Side-chain substitutions in a nanobody against a thyroglobulin type-1 domain

The site on this thyroglobulin type-1 domain-containing protein from Percomorphaceae posed a problem of mixed chemistry. Its loops and short strands placed nonpolar side chains among small polar residues, exposed backbone and carboxylates, so a binder had to cover the greasy parts without burying polar groups unpartnered.

Target sequence: LNTVSVLLTTSTCFHTRPKTPCEHHKERAQATGSQGYPVAGAYVPQCDADGLYIPLQCHTSTGYCWCVNKDGQERAGTRTPPGSQPKDCVKPGETVGFR

Starting nanobody: QVQLQESGGGLVQPGGSLRLSCAASGLTSVLYMMSWYRQAPGKERELVATTMNEGGFIQYADSVKGRFTISRDNAKNTVSLQMNSLKPEDTAVYYCNLLALDRYSVKSYWGQGTQVTVSS

The two are predicted to dock like this:
Amino acid sequence: LNTVSVLLTTSTCFHTRPKTPCEHHKERAQATGSQGYPVAGAYVPQCDADGLYIPLQCHTSTGYCWCVNKDGQERAGTRTPPGSQPKDCVKPGETVGFR
Amino acid sequence: QVQLQESGGGLVQPGGSLRLSCAASGLTSVLYMMSWYRQAPGKERELVATTMNEGGFIQYADSVKGRFTISRDNAKNTVSLQMNSLKPEDTAVYYCNLLALDRYSVKSYWGQGTQVTVSS
């Protein structure tokens, strides 16, 4: 009762999982500037409900989108300009060049 | 199962105004785009305006810039299109579109369309 109850009590104090790298990245991107104001136009990563990078990332002030790996690193050749259909990043990558 | 509810179409004289609205329900995606498309008789469907559920990105077709304004209400997952200075050329069925961007796919959802008619 004593030790087990204390552990269960402390476990219930943490209803959320630790922040993921994507969530830390998002928090840092949303942090206010040195003068207490948001950084206008900054890229803010999109993380899913599990805290993972969604495979398609967008810069939501400009409309550019690109594919990322699970570490949030951009896959070359996937960036789409505003107004273009975003890529389907979960398909096997389109092979650039000759078949 | 995302559902889109459109409203606000109708008949209006040239120079008049209408406001279209589109509300999304059943949406769980972290990032999505909401857009208005239109299709006039005998023409292909064309993008009119688009925005995302976050950030400041907005894009308009050249033919409507300065006359149409897209806006969003994130609390209601609603996008609106304020259409001013309407011309006969704006006559079309207007469709709400939502692109849901999540881990597994980009999924597209369409409303049933609302008629806008600009006529004397």

All structures and outcomes were computed, so stronger and weaker refer to predictions and not to measured affinities. Residues are numbered sequentially along each chain, without an antibody numbering scheme. Each step was made from, and compared with, the best design up to that point, called the current lead.

The first step, Tyr32Asn in CDR1, left the modelled interaction about as strong as before. Neither tyrosine nor asparagine made lasting contact with the target, which probably explains the indifference. The starting design remained the current lead.

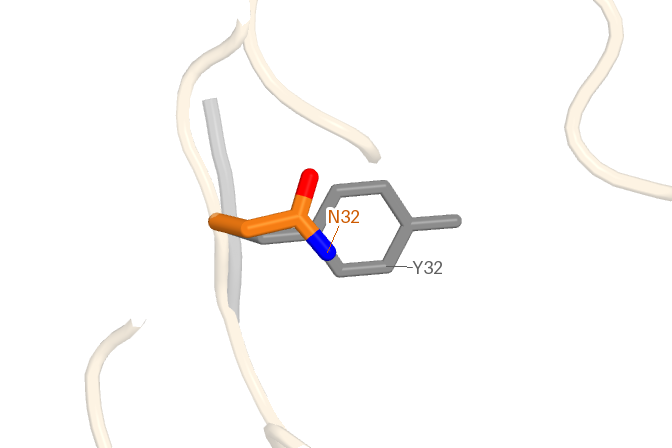
Tyr32Asn, with the old side chain gray and the new one orange; target residues, blue in close-ups, are too distant to appear here. Each close-up shows one of several predicted models, with close polar atoms joined by dashes; only those that persist from model to model count as bonds in the text.

Glu54Asn in CDR2 weakened the modelled interaction and was dropped. The glutamate had rested against target Thr60, whereas the variant with the shorter, neutral amide could not be placed reliably on the target. The contacts did not reveal why.

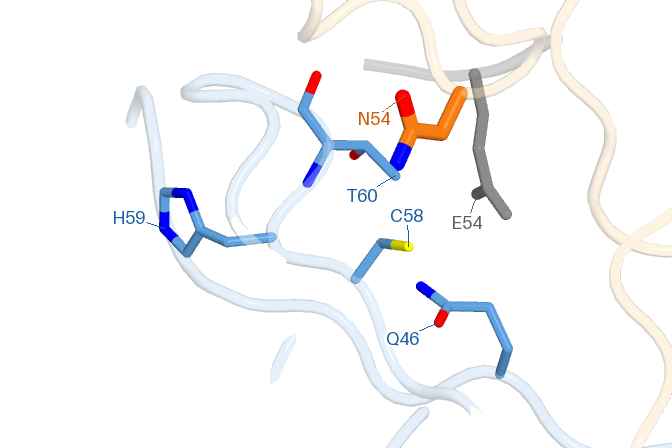
Glu54Asn, laid onto the earlier design's pose, with target Gln46, Cys58, His59 and Thr60.

With Leu101Ile in CDR3, the modelled interaction grew stronger, and the variant became the current lead. Both isomers lay against target Leu56. Elsewhere, binder Val30 gained contact with target Gln46, and binder Arg103 formed a hydrogen bond to the backbone of target Tyr53. Branching closer to the main chain may have preserved the nonpolar contact while settling the loops into a better fit.

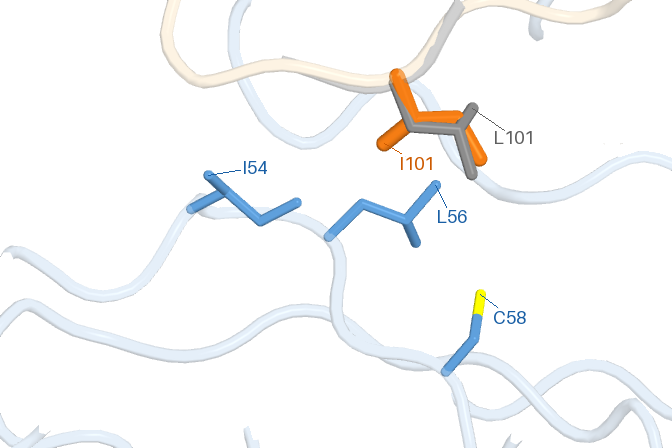
Leu101Ile beside target Ile54, Leu56 and Cys58.

Phe57Arg in CDR2 made the modelled interaction far weaker. The phenylalanine had covered target Ser61, Thr62, Gly63 and Pro82, while its backbone hydrogen-bonded to that of target Thr60. With arginine, no dependable binding arrangement emerged. A surface of small residues and proline plausibly suited a flat ring better than a flexible, charged chain.

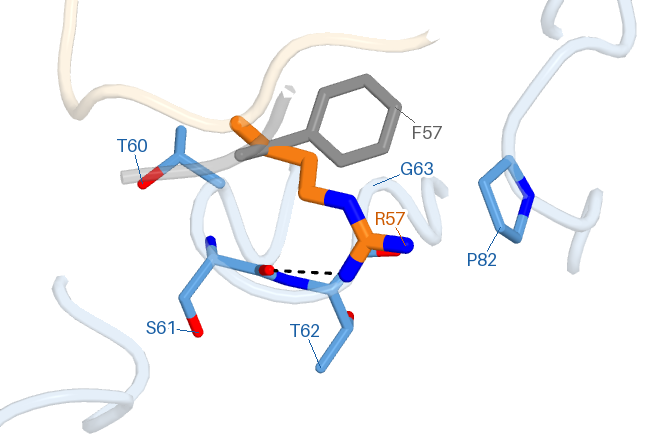
Phe57Arg with target Thr60, Ser61, Thr62, Gly63 and Pro82.

Leu31Ile in CDR1 gave a weaker modelled interaction. Leucine had touched both Gln46 and Cys58 of the target, but isoleucine kept only Gln46. Binder Val30 also lost target Gln46, and binder Met52 lost target Gly63. The exchange that had helped at position 101 thus hurt here, perhaps because leucine carries its bulk farther from the backbone and could reach the cysteine.

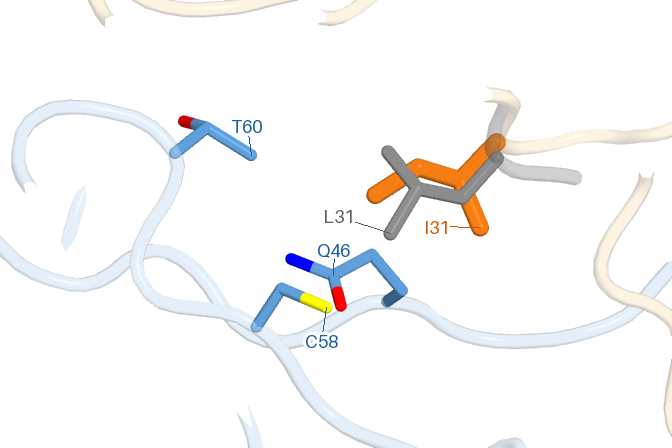
Leu31Ile near target Gln46, Cys58 and Thr60.

The modelled interaction became much weaker after Ser105Asp in CDR3. Serine had only grazed target Val90, yet the variant had no trustworthy placement. So marginal a contact could hardly explain the loss, although a carboxylate may have been costly to strip of water beside a nonpolar residue.

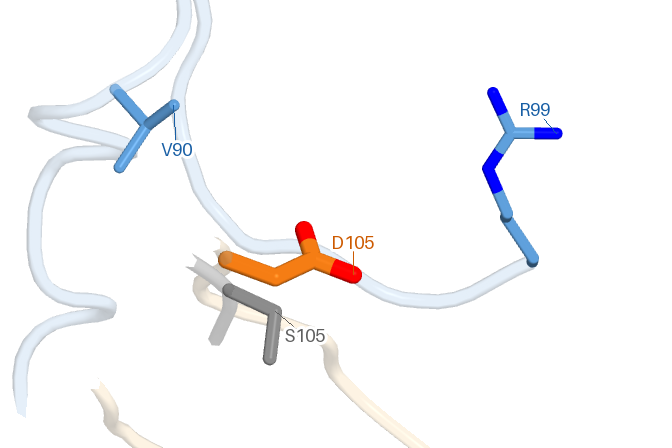
Ser105Asp with target Val90 and Arg99.

Glu54Tyr made no appreciable difference to the modelled interaction and was not retained. Tyrosine preserved the contact with target Thr60 and added a hydrogen bond to target Gln46. That bond may merely have replaced one to water, as often happens at exposed positions.

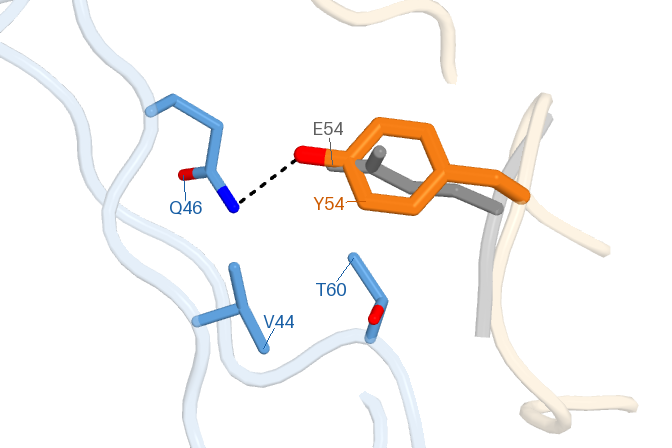
Glu54Tyr alongside target Val44, Gln46 and Thr60.

Leu31Asp greatly weakened the modelled interaction. Where leucine had fitted against target Gln46 and Cys58, aspartate left the geometry of the complex uncertain. Together with the isoleucine result, this suggested a need for nonpolar bulk of a particular shape, which a short, charged side chain could not supply.

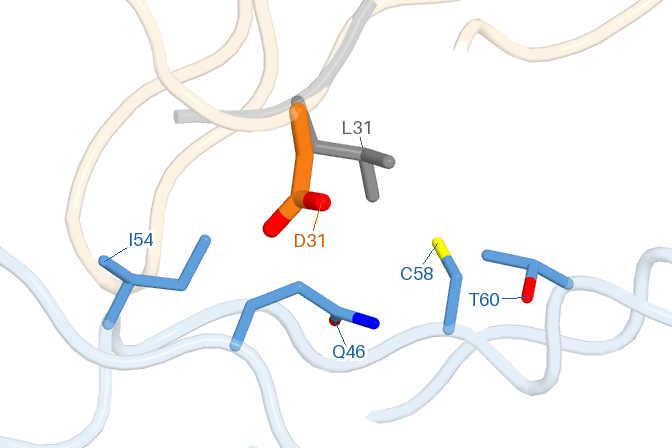
Leu31Asp, superimposed on the earlier design's pose, with target Gln46, Ile54, Cys58 and Thr60.

Phe57Leu produced a far weaker modelled interaction. The ring's contacts with target Ser61 through Gly63 and Pro82 gave way to a complex that could not be predicted with confidence. Because leucine is also nonpolar, hydrophobicity alone appeared insufficient, and the breadth and flatness of the ring probably mattered.

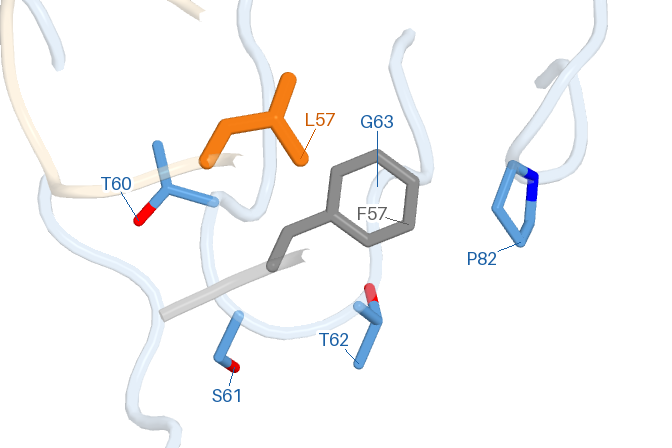
Phe57Leu facing target Thr60 through Gly63 and Pro82.

After Glu54Val, the modelled interaction held roughly level, and the current lead stood. Valine leaned on target Thr60 as glutamate had. Binder Leu31 gained target Ile54 and binder Trp110 gained target Arg99, while binder Arg103 lost its hydrogen bond to target Tyr53. The negative charge at binder position 54 seemed dispensable.

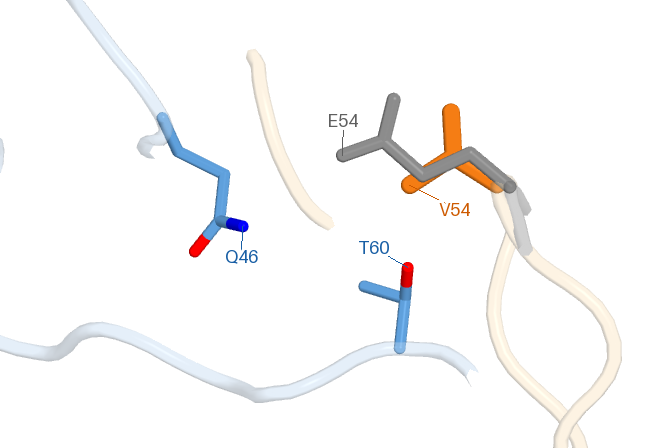
Glu54Val next to target Gln46 and Thr60.

Glu54Arg left the modelled interaction weaker. The contact with target Thr60 disappeared, and the new positive charge lay close to target Lys26. Binder Arg103 gained a salt bridge to target Asp50 but lost its bond to target Tyr53, and binder Val30 parted from target Ile54. Repulsion may have contributed, although it could not account for the earlier loss with neutral asparagine.

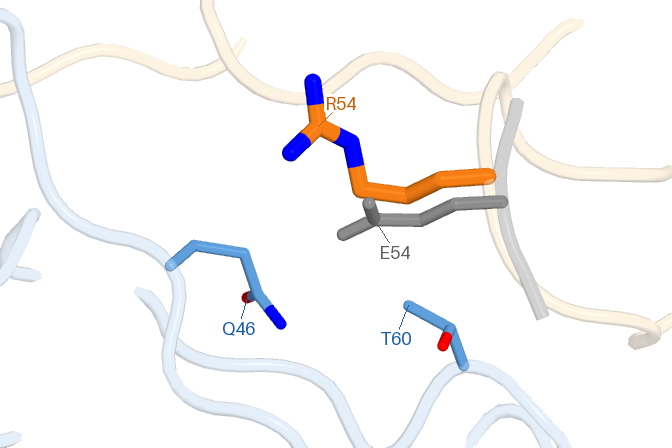
Glu54Arg with target Gln46 and Thr60.

Leu99His in CDR3 strengthened the modelled interaction and joined Leu101Ile in the current lead. Leucine had contacted target Pro86 and Val96; histidine kept the proline and hydrogen-bonded to target Gln85. Its ring, both flat and polar, probably suited this pairing of a proline and an amide. In addition, binder Glu54 bonded to target Gln46, binder Ile101 reached target Pro86, and binder Arg103 gained a salt bridge to target Asp50. These gains apparently outweighed the separation of binder Val30 from target Ile54 and of binder Gln59 from target Pro82 and Gly83.

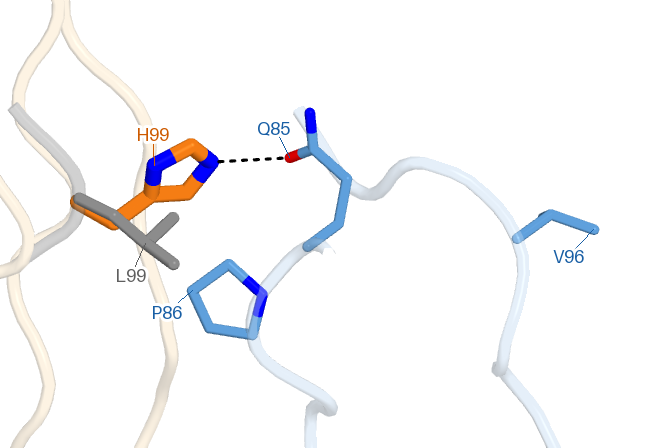
Leu99His among target Gln85, Pro86 and Val96.

The modelled interaction was essentially unchanged by Gln59Asn in CDR2, which was not carried forward. By this stage the glutamine only brushed target Pro82 and Gly83, and asparagine brushed Gly83 alone. Shortening the side chain presumably sacrificed little.

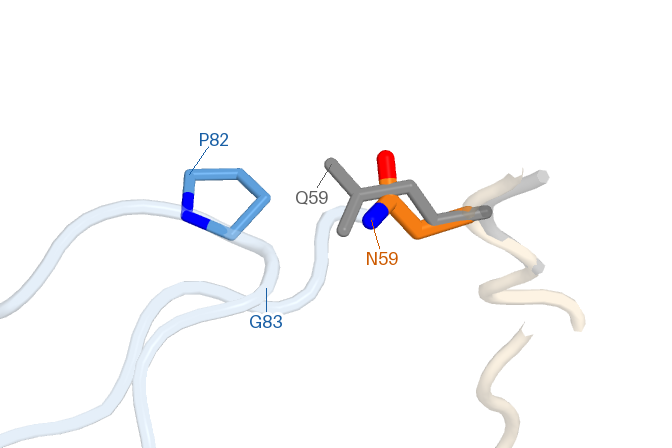
Gln59Asn near target Pro82 and Gly83.

The next step combined Val30Gly, Gly56Asp, His99Leu and Ile101Leu, and the modelled interaction became far weaker. Glycine at position 30 gave up the valine's contacts with target Gln46 and Asp48, while the reversions at 99 and 101 removed the bond to target Gln85 and the isoleucine's contact with target Pro86. Binder Asp56 kept the backbone bond to target Thr60 and added a hydrogen bond to target Ser61. Elsewhere, binder Glu54 lost target Gln46 and Thr60, and binder Arg103 lost target Pro55. Undoing two earlier gains probably contributed, but the individual effects could not be separated.

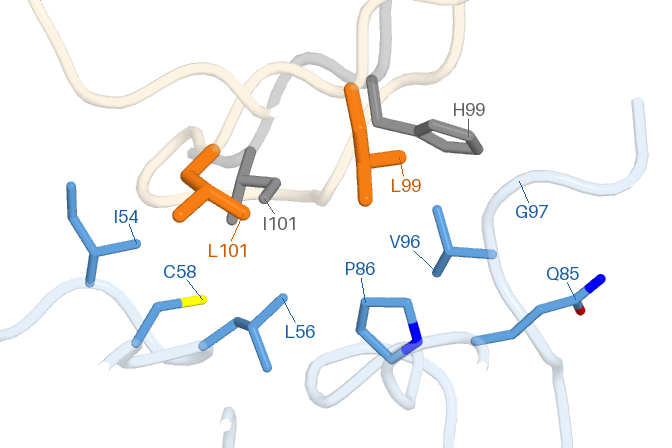
Ile101Leu and His99Leu with target residues including Leu56, Gln85, Pro86 and Val96.

Leu31Lys, Gly55Ser, Gly56Ala and Arg103Lys together weakened the modelled interaction sharply. In the current lead, Leu31 had contacted target Gln46 and Cys58, Gly55 had skimmed target Thr60, and Gly56 had bonded to that threonine's backbone. Binder Arg103 had formed salt bridges with target Asp48 and Asp50 and lain along target Leu52 and Pro55. The variant yielded no credible complex. A charge at position 31 was a reasonable suspect, given the aspartate result, but lost glycine flexibility or the missing guanidinium group could also have been responsible.

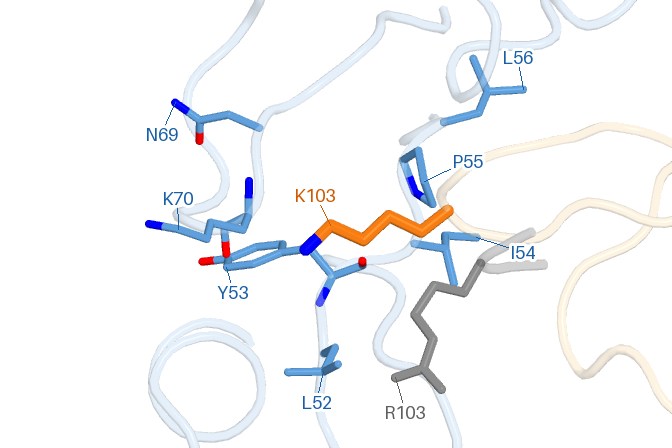
Arg103Lys, overlaid on the earlier design's pose, with target Leu52 through Leu56, Asn69 and Lys70.

Phe57Pro led to a much weaker modelled interaction. Phenylalanine had supplied both ring packing and a backbone hydrogen bond to target Thr60, and the proline variant could not be positioned with any certainty. Proline lacks an aromatic ring and an amide hydrogen and also constrains the main chain, so it may have disrupted both kinds of contact.

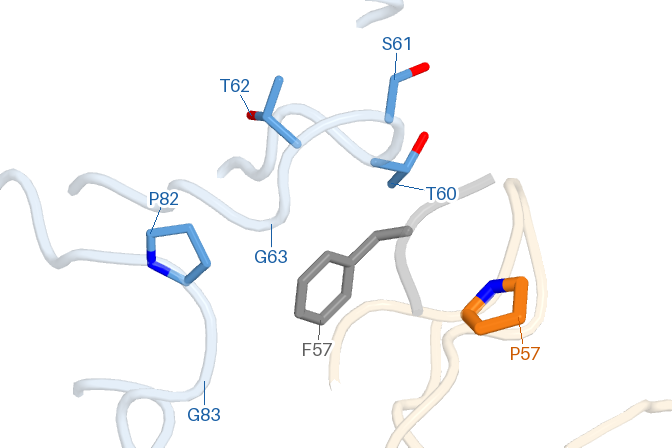
Phe57Pro, placed in the earlier design's pose, with target Thr60 through Gly63, Pro82 and Gly83.

Thr28Lys, Gly56Ser, Tyr104Phe and Ser105Gly, introduced together, made the modelled interaction stronger, and all were kept. Position 28 had no persistent target contact before or after, and binder Ser56 maintained the backbone bond to target Thr60. Binder Phe104 grazed target Val90 as tyrosine had, while binder Gly105 lightly touched Val90 as well as target Asp88, which serine had also brushed. Binder Val30 regained target Ile54, but binder Glu54 lost its bond to target Gln46, and binder Arg103 lost its packing against target Asp48 and Leu52. These shifts did not explain the gain, and no single substitution could be credited.

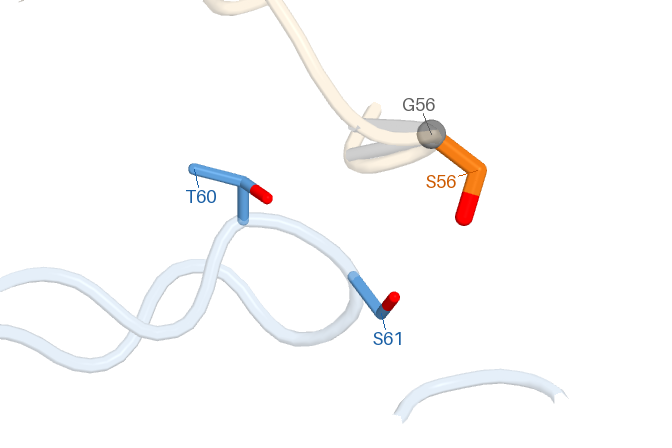
Gly56Ser beside target Thr60 and Ser61.

This variant was the best design overall, with a modelled interaction far stronger than that of the starting nanobody and a confidently predicted interface. It carried Thr28Lys, Gly56Ser, Leu99His, Leu101Ile, Tyr104Phe and Ser105Gly.

Final nanobody: QVQLQESGGGLVQPGGSLRLSCAASGLKSVLYMMSWYRQAPGKERELVATTMNEGSFIQYADSVKGRFTISRDNAKNTVSLQMNSLKPEDTAVYYCNLHAIDRFGVKSYWGQGTQVTVSS

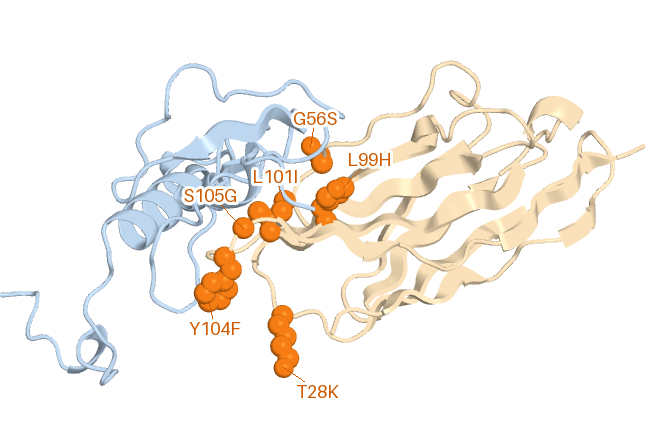
The whole final complex, with the target pale blue, the binder pale orange and the side chains that differ from the start as orange spheres.

Overall, the predictions favored closely fitted nonpolar side chains supported by a few polar contacts. In CDR2, they favored phenylalanine at 57 over target Ser61 through Gly63 and Pro82, with the backbones of binder residues 56 and 57 bonded to target Thr60. In CDR1, they favored leucine at 31 against target Gln46 and Cys58. In CDR3, they preferred isoleucine at 101 on target Leu56 and Pro86, and histidine at 99 on the same proline, although its bond to Gln85 was not among the final contacts. Binder Val30, Met33, Met52 and Val106 added nonpolar packing, and binder Arg103 paired with target Asp48 and Asp50, but none of these was tested alone. Binder position 54 accepted glutamate, tyrosine or valine, and positions 32 and 59 tolerated asparagine. The predictions disfavored arginine, leucine or proline at 57, isoleucine or aspartate at 31, asparagine or arginine at 54, and aspartate at 105.